# Changing a nanobody against a zinc-binding protein

The target is a zinc-binding protein from unclassified Candidatus Riflebacteria.

Target sequence: MSDCCKNDGKGLIYVCAGGSNVGQLTVEAGKALDSAGDAVMGCLAGLGGHVPGMVASAASGVPVLVIDGCSIACGKKIVDHLGLQGYGYVDVTALGIKKEHNVNKTPAHQIDETVSACRKELARISKKSSNIPGSGCCS

Starting nanobody, numbered sequentially rather than by an antibody scheme: QVQLQESGGGLVQAGGSLRLSCVASGRSISDDTMVWFRQAPGKERKFVAAIYRGDTDYAESVKGRFTISRDNAKNTVHLQMNSLKPEDTAVYYCHSIALGRGEQYWGKGTQVTVSS

The two are predicted to dock like this:
């Protein structure tokens, strides 16, 4: 439910969920990272809609990773509007995956490639936000 | 350039009530997202409640017991805390998030201690 300690120390992932293959790859990567326990998938639409609890979560000081499908960077623009600093960022097309208007084209190897890039970013931003004294709920 | 100052903390018995206030100075916070966080010793800061205009959200652990509200004329946000439990013991922080300005501000915190 709302057991914050369950995901303490984990980052939040926001995915663009756009209407293209690369947009849907952000969704598949976010789901995989959440399912594997790497981070907790948040609601980017809630940030754009100014839902107060969701805005508060993004701004709480936990690591934030944003995954955009392409260089239009809708997710990045939303989190910049919040004033977030130091978040991690992955652009699926910057990995060499071409954008196509086909929401169903999310082959497993491209999901794996996107997940790998996201894990590198999560590791990088977790070092920057490493804990103040005390154990926190995760490393 | 916003400064936030919390007050209203203290020692209270389980089942009791407290009302926290967060007064802002420097500019109006009427269009900010205002948040209460709490931090128990040795633990990470946790979300409690948030308000943006007329919309409110609460952590599940406080829903039904705590109420966030705001008085824009006094540039103040309140947290009414009822049916307090020892688990609510923490330093409570007021936080403002100025959407579109790229600004965030934290208060210095107020201690709430709930004895069993």
């Amino acid at each position: 439910m709302s057991d914050c300690c369950k995901n303490d120390g984990k980052g939040l992932i926001y995915v663009c969920a756009g209407g293209s293959n690369v947009g849907q790859l952000t969704v598949e990567a976010g789901k995989a990272l959440d399912s594997a326990g790497d981070a907790v998938m948040g609601c980017l639409a809630g940030l754009g809609g100014h839902v107060p609890g969701m805005v508060a979560s993004a701004a709480s000081g936990v690591p934030v990773l944003v995954i955009d499908g392409c260089s239009i960077a809708c997710g990045k623009k939303i989190v910049d509007h919040l004033g977030l600093q130091g978040y991690g960022y992955v652009d699926v097309t910057a990995l060499g995956i071409k954008k196509e208007h086909n929401v169903n084209k999310t082959p497993a190897h491209q999901i794996d490639e996107t997940v790998s890039a996201c894990r590198k970013e999560l590791a990088r931003i977790s070092k920057k936000s490493s804990n103040i004294p005390g154990s926190g709920c995760c490393s | 350039q916003v400064q936030l100052q919390e007050s209203g903390g203290g020692l209270v018995q389980a089942g009791g009530s407290l009302r926290l206030s967060c007064v802002a100075s420097g500019r109006s916070i009427s269009d900010d997202t205002m948040v209460w966080f709490r931090q128990a010793p040795g633990k990470e800061r946790k979300f409690v409640a948030a308000i943006y205009r007329g919309d409110t959200d609460y952590a599940e652990s406080v829903k039904g017991r705590f109420t966030i509200s705001r008085d824009n004329a006094k540039n103040t946000v309140h947290l009414q805390m009822n049916s307090l439990k020892p688990e609510d013991t923490a330093v409570y922080y007021c936080h403002s998030i100025a959407l579109g300005r790229g600004e965030q501000y934290w208060g210095k915190g107020t201690q709430v201690t709930v004895s069993s």

Every structure and binding effect here is computed, not measured.

## Asp57→Leu

Is Asp57→Leu in the binder harmful or helpful to the complex?

Prediction: Very harmful. Asp57, in CDR2, hydrogen-bonds to the backbone of target Gly53. A leucine side chain cannot make that bond, which may be why the variant has no reliable placement on the target. The starting design remains the running best.

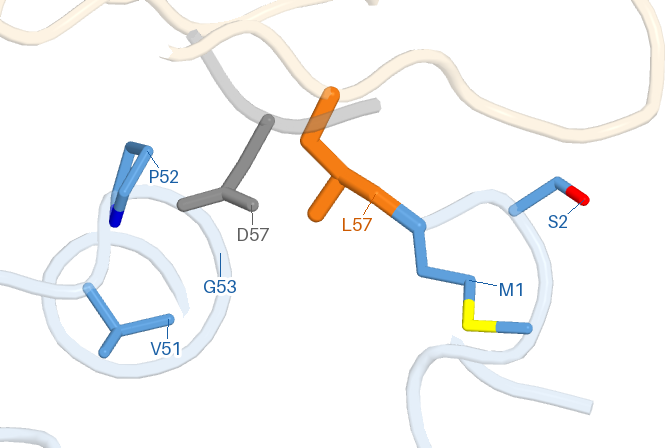
Asp57→Leu, with the old side chain in gray, the new one in orange, and target residues including Pro52 and Gly53 in blue. The close-ups each come from a single predicted structure, whose polar contacts are dashed; only those that persist from model to model count as bonds in the text.

## Ala50→Asp

If we introduce Ala50→Asp, does binding go down?

Prediction: Yes, it drops sharply. Ala50, in CDR2, rests against target Pro52, and no convincing complex emerges with aspartate. A larger, charged group probably fits poorly against the nonpolar proline ring. Alanine stays.

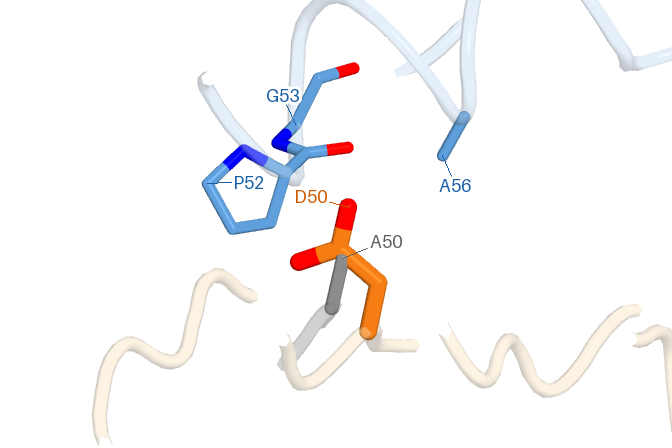
Ala50→Asp beside target Pro52, Gly53 and Ala56.

## Ile51→Met/Gly100→Asp/Gly102→Ser

Is the Ile51→Met/Gly100→Asp/Gly102→Ser variant worth pursuing for binding?

Prediction: Yes, it binds better and becomes the running best. In CDR3, Gly100 makes a backbone hydrogen bond to target His81, whereas Asp100 has no lasting contact. Ser102, replacing a glycine that only grazes the target, now lies against His81 and bonds to its backbone, and the backbone of binder Leu99 also bonds to His81.

Position 51, in CDR2, stays peripheral. Binder Thr33 loses target Val55, and binder Tyr52 loses its bond to target His50. The rearranged CDR3 contacts may explain the gain, but no single change can be credited.

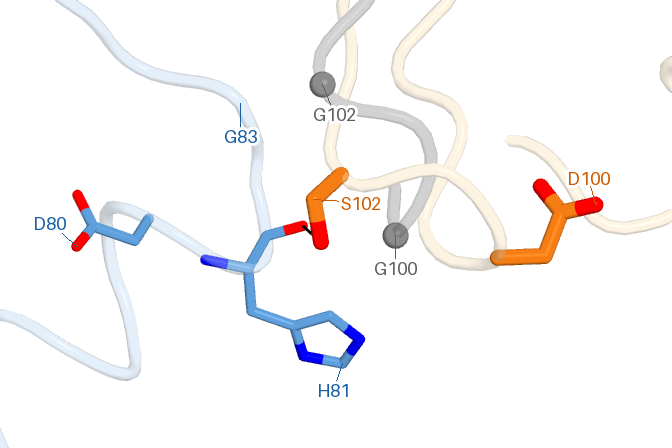
Gly100→Asp and Gly102→Ser near target Asp80, His81 and Gly83.

## Leu99→Thr

What would you expect Leu99→Thr to do to the strength of binding, if anything?

Prediction: Probably strengthen it. Both side chains at this CDR3 position touch target His50, His81 and Leu82. Binder Thr33 regains target Val55, although the hydrogen bonds from binder positions 99 and 102 to His81 disappear. A smaller, more polar residue may suit the two histidines, but the contacts offer no clear explanation. Thr99 is carried forward.

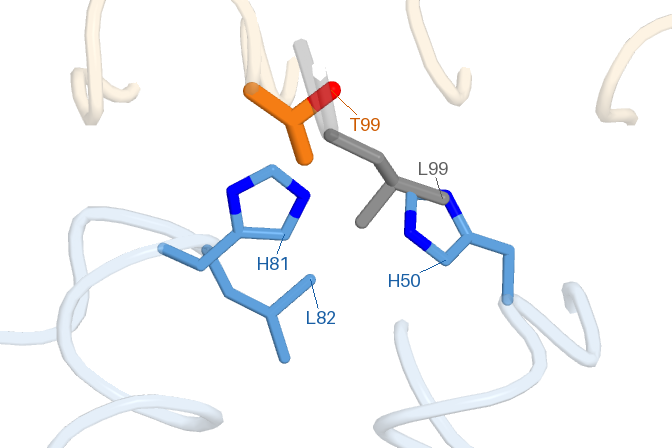
Leu99→Thr among target His50, His81 and Leu82.

## Tyr52→Phe/Ser102→Asp/Gln104→Pro

Does Tyr52→Phe/Ser102→Asp/Gln104→Pro harm or help the complex?

Prediction: It harms it greatly, leaving no dependable bound structure. In the running best, Tyr52 of CDR2 again hydrogen-bonds to target His50, Ser102 touches target His81, and Gln104 of CDR3 bonds to the backbone of target Leu82. Phenylalanine and proline lack the groups for those bonds, and aspartate adds a charge. Any of these could contribute, and none is kept.

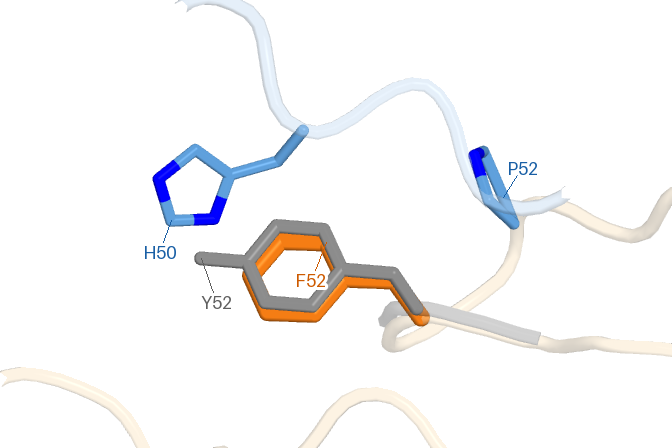
Tyr52→Phe, overlaid on the earlier design's pose, with target His50 and Pro52.

## Gln104→Val

Does binding fall if we introduce Gln104→Val?

Prediction: Yes, steeply. Valine keeps glutamine's contact with target Gly83 but loses the hydrogen bond to the backbone of target Leu82. This suggests that the polar amide matters more than simply occupying the space. Gln104 stays.

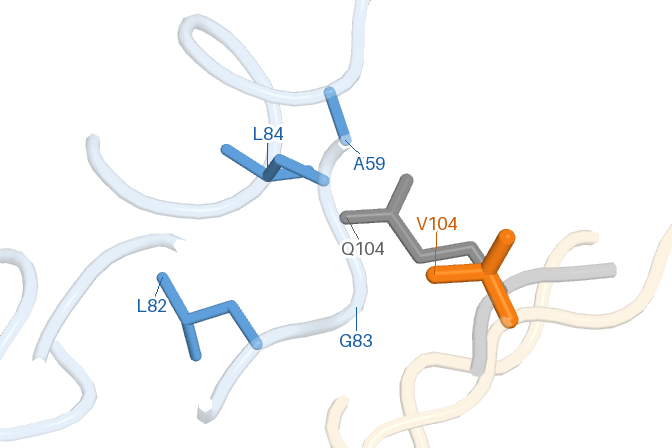
Gln104→Val near target Ala59, Leu82, Gly83 and Leu84.

## Thr33→Ile

Is the Thr33→Ile variant worth pursuing?

Prediction: Yes, it binds better and is the new running best. Thr33, in CDR1, touches target Pro52 and Val55; isoleucine keeps Val55 and trades Pro52 for target His50. Its larger nonpolar surface plausibly suits the valine and the histidine ring. The gain comes even though binder Ile97 loses target Val55 and Ala59, and binder Thr99 loses target Leu82.

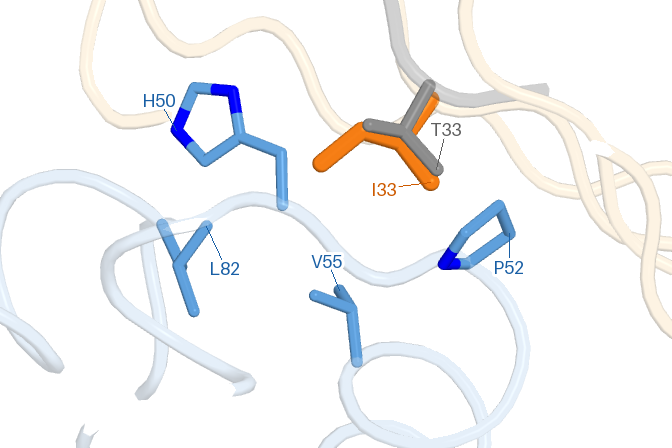
Thr33→Ile with target His50, Pro52, Val55 and Leu82.

## Val35→Trp

What, if anything, should Val35→Trp do to binding strength?

Prediction: Probably weaken it severely. Val35, in CDR1, sits against Ala56 on a target helix. With tryptophan, the nanobody finds no well-defined position, probably because the bulky rings do not fit between such close surfaces. Valine is retained.

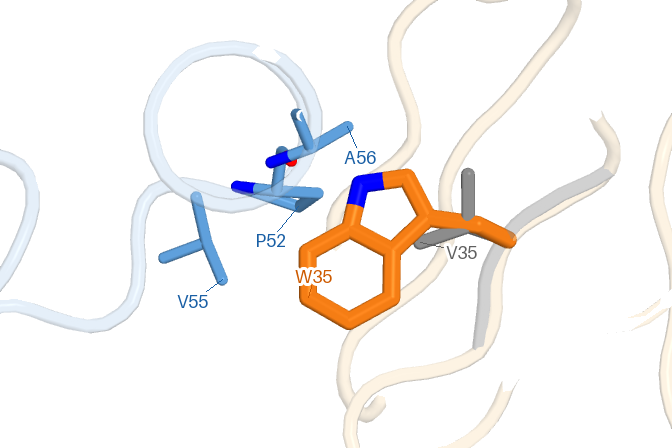
Val35→Trp, overlaid on the earlier design's pose, with target Pro52, Val55 and Ala56.

## Asp57→Thr/Ala98→Gly/Thr99→Ile

Is Asp57→Thr/Ala98→Gly/Thr99→Ile harmful or helpful to the complex?

Prediction: Harmful, so the running best stands. Thr57 preserves the bond to the backbone of target Gly53, and Ile99 still meets target His50 and His81. Position 98, in CDR3, gives up a faint contact with His81, and framework Phe47 loses target Gly53. These modest differences do not reveal which change is responsible.

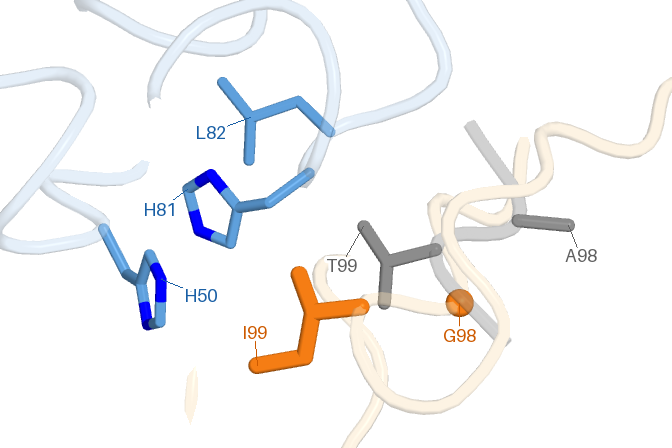
Ala98→Gly and Thr99→Ile near target His50, His81 and Leu82.

## Ile97→Val

If we introduce Ile97→Val, does binding go down?

Prediction: No, it holds about steady. At this CDR3 position, valine keeps isoleucine's contact with target Leu82 and adds target Val55. The two branched, nonpolar side chains appear to do much the same job. The running best keeps Ile97.

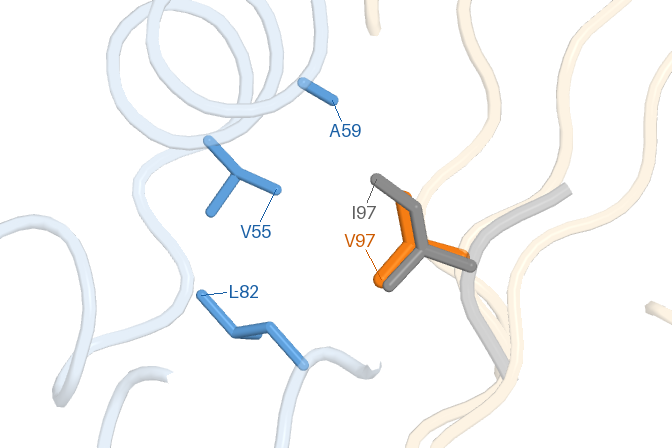
Ile97→Val beside target Val55, Ala59 and Leu82.

## Gln104→Lys

Is Gln104→Lys worth pursuing for binding?

Prediction: No, the variant binds much worse and is set aside. Like valine, lysine touches target Gly83 without bonding to the backbone of target Leu82. Lysine can donate hydrogen bonds, so the site seems to depend on the particular reach and geometry of glutamine's neutral amide.

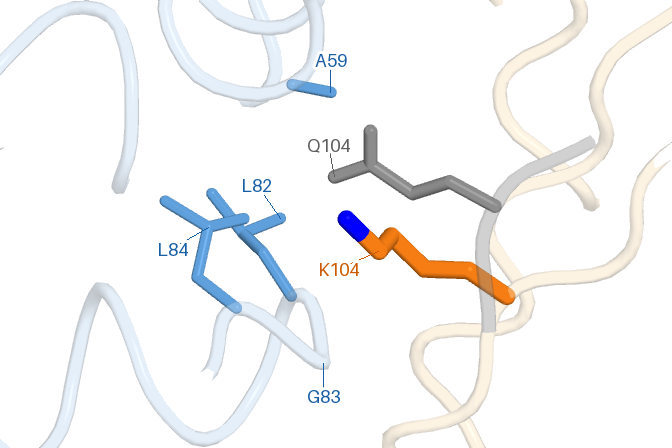
Gln104→Lys near target Ala59, Leu82, Gly83 and Leu84.

## Tyr52→Lys/Ser102→Gly/Gln104→Tyr

How would you expect Tyr52→Lys/Ser102→Gly/Gln104→Tyr to affect binding?

Prediction: Probably weaken it greatly. The variant replaces the side chains that bond to target His50 and Leu82 and removes one that touches target His81. No trustworthy complex results, so the new contacts cannot be read, though losing Gln104 is already costly by itself. The running best is unchanged.

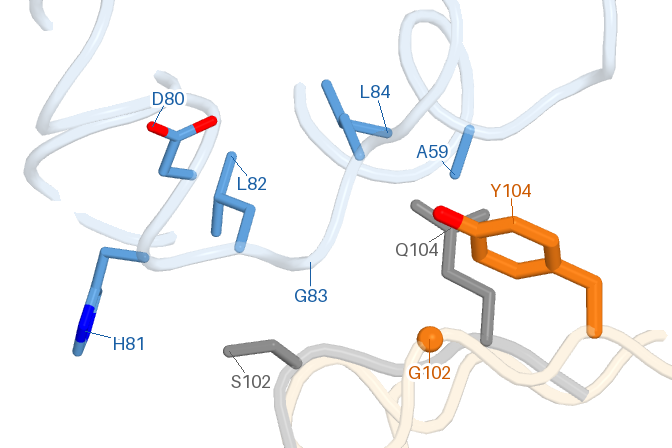
Ser102→Gly and Gln104→Tyr with target residues including His81, Leu82 and Gly83.

## Asp57→Tyr

Does Asp57→Tyr help or harm the complex?

Prediction: It harms it badly. Tyrosine still lies against target Gly53 but makes no bond to its backbone, and binder Phe47 loses contact with that glycine too. The ring is probably too large to place a polar group where aspartate does. Asp57 stays.

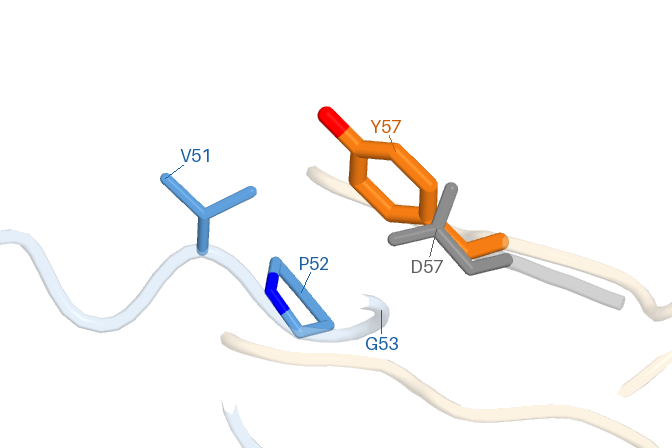
Asp57→Tyr beside target Val51, Pro52 and Gly53.

## Tyr52→Leu/Ala98→Arg/Ser102→Pro

Does binding drop with Tyr52→Leu/Ala98→Arg/Ser102→Pro?

Prediction: Yes, by a wide margin, and the changes are discarded. Leu52 touches target Pro52 instead of bonding to target His50, Arg98 finds no stable partner, and Pro102 remains against target His81. Binder Ile97 moves from target Leu82 to Val55, while binder Thr99 swaps its packing against His81 for a backbone hydrogen bond. Losing the His50 bond and stiffening CDR3 with proline are both possible causes.

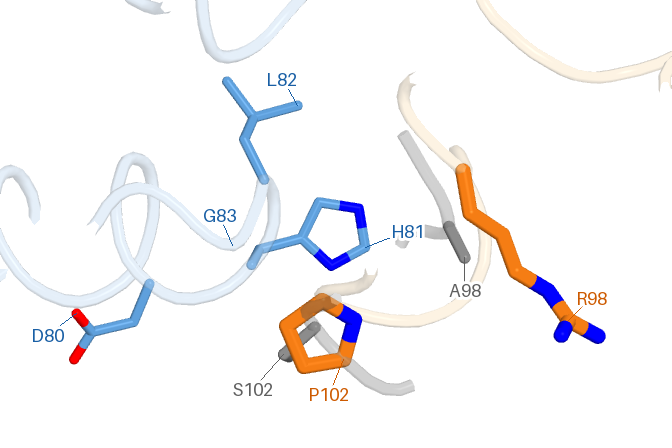
Ala98→Arg and Ser102→Pro near target Asp80, His81, Leu82 and Gly83.

## Tyr52→Ile

Is the Tyr52→Ile variant worth taking further?

Prediction: No, it binds worse. Tyrosine both leans on target His50 and hydrogen-bonds to it, whereas isoleucine only brushes target His50 and Pro52. New contacts from binder Phe37 to target Ala59 and from binder Asp57 to target Pro52 apparently do not compensate. Tyrosine is kept.

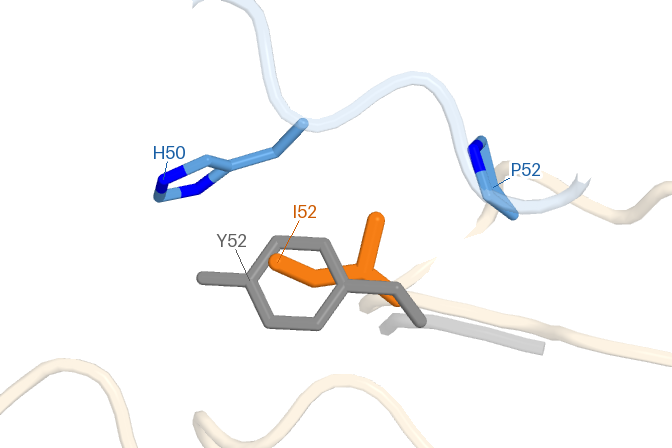
Tyr52→Ile beside target His50 and Pro52.

## Ile33→Val/Tyr52→Arg/Ser102→Asn

What would you expect Ile33→Val/Tyr52→Arg/Ser102→Asn to do to binding?

Prediction: Probably weaken it a great deal. Val33 keeps target Val55 but exchanges His50 for Pro52, Arg52 touches target His50 without a hydrogen bond, and Asn102 stays on target His81. The nanobody shifts, with framework Arg45 switching its bond from the backbone of target Ser60 to that of Gly134, and binder Ile97 reaching target Val55. A looser hold on His50 may contribute. The running best stands.

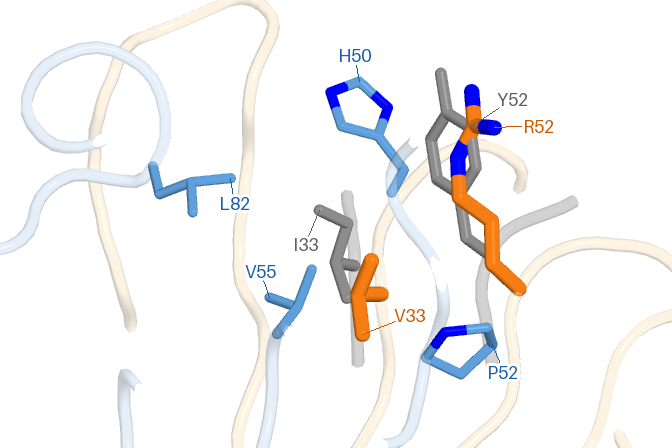
Ile33→Val and Tyr52→Arg with target His50, Pro52, Val55 and Leu82.

## Met51→His/Thr99→Val/Ser102→Tyr

Is Met51→His/Thr99→Val/Ser102→Tyr harmful or helpful to the complex?

Prediction: Harmful, so it is not carried forward. Binder position 51 still only skims target Pro52, Val99 keeps target His50 and His81, and Tyr102 adds target Asp80 to the contact with His81. These contacts do not account for the loss. Threonine's hydroxyl may matter, but this variant does not isolate it.

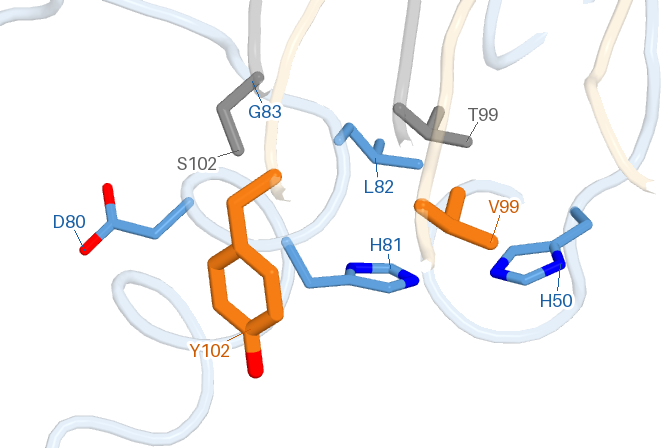
Thr99→Val and Ser102→Tyr with target residues including His50, Asp80 and His81.

## Tyr52→Glu/Asp57→Glu/Gln104→Phe

If we introduce Tyr52→Glu/Asp57→Glu/Gln104→Phe, does binding go down?

Prediction: Yes, drastically, with no credible bound arrangement. The three original side chains hydrogen-bond to target His50, Gly53 and Leu82, respectively. Disturbing them together probably removes too much support, though their shares cannot be separated. The variant is dropped.

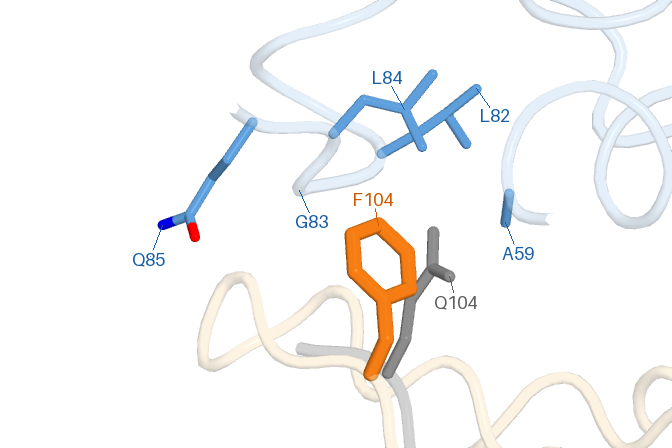
Gln104→Phe with target residues including Leu82, Gly83 and Leu84.

## The overall best design

The best design carries Thr33→Ile/Ile51→Met/Leu99→Thr/Gly100→Asp/Gly102→Ser. It is predicted to bind far better than the starting nanobody, and its interface is modelled with confidence.

Final sequence: QVQLQESGGGLVQAGGSLRLSCVASGRSISDDIMVWFRQAPGKERKFVAAMYRGDTDYAESVKGRFTISRDNAKNTVHLQMNSLKPEDTAVYYCHSIATDRSEQYWGKGTQVTVSS

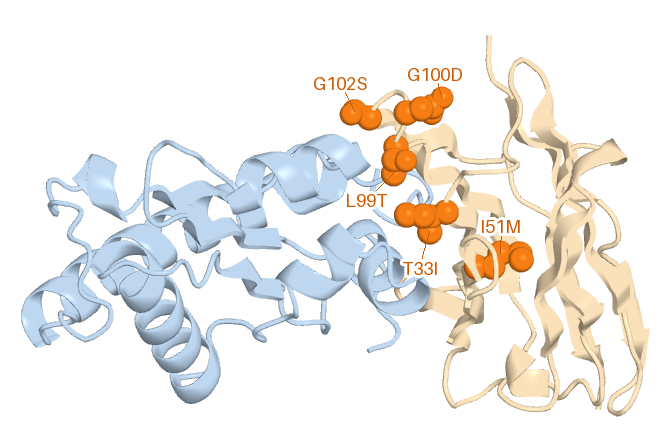
The final complex, with the target in pale blue, the binder in pale orange, and side chains that differ from the start as orange spheres.

## What this target wants from a binder

The predictions favor a close, largely nonpolar fit along the target helix from Pro52 to Ser60. Binder Ile33 covers target Val55 and nearby His50, Val35 meets target Ala56, and Ala50 meets target Pro52, with framework Phe37 and Phe47 alongside. Framework Glu44, Arg45 and Trp106 also reach the target, but are untested.

They also favor three well-placed hydrogen-bonding side chains: binder Tyr52 for target His50, Asp57 for the backbone of target Gly53, and Gln104 for the backbone of target Leu82. Every variant that replaces one of these fares worse, and single changes at 57 and 104 are especially costly.

Around target His81 and Leu82, the modelled preference is for isoleucine or valine at binder position 97 and threonine over leucine at 99. Ser102 is supported only as a set with Met51 and Asp100.

The predictions argue against tryptophan's bulk at binder position 35, aspartate's charge at 50, and replacements at 52, 57 or 104 that give up the hydrogen bond, even when they still touch the target.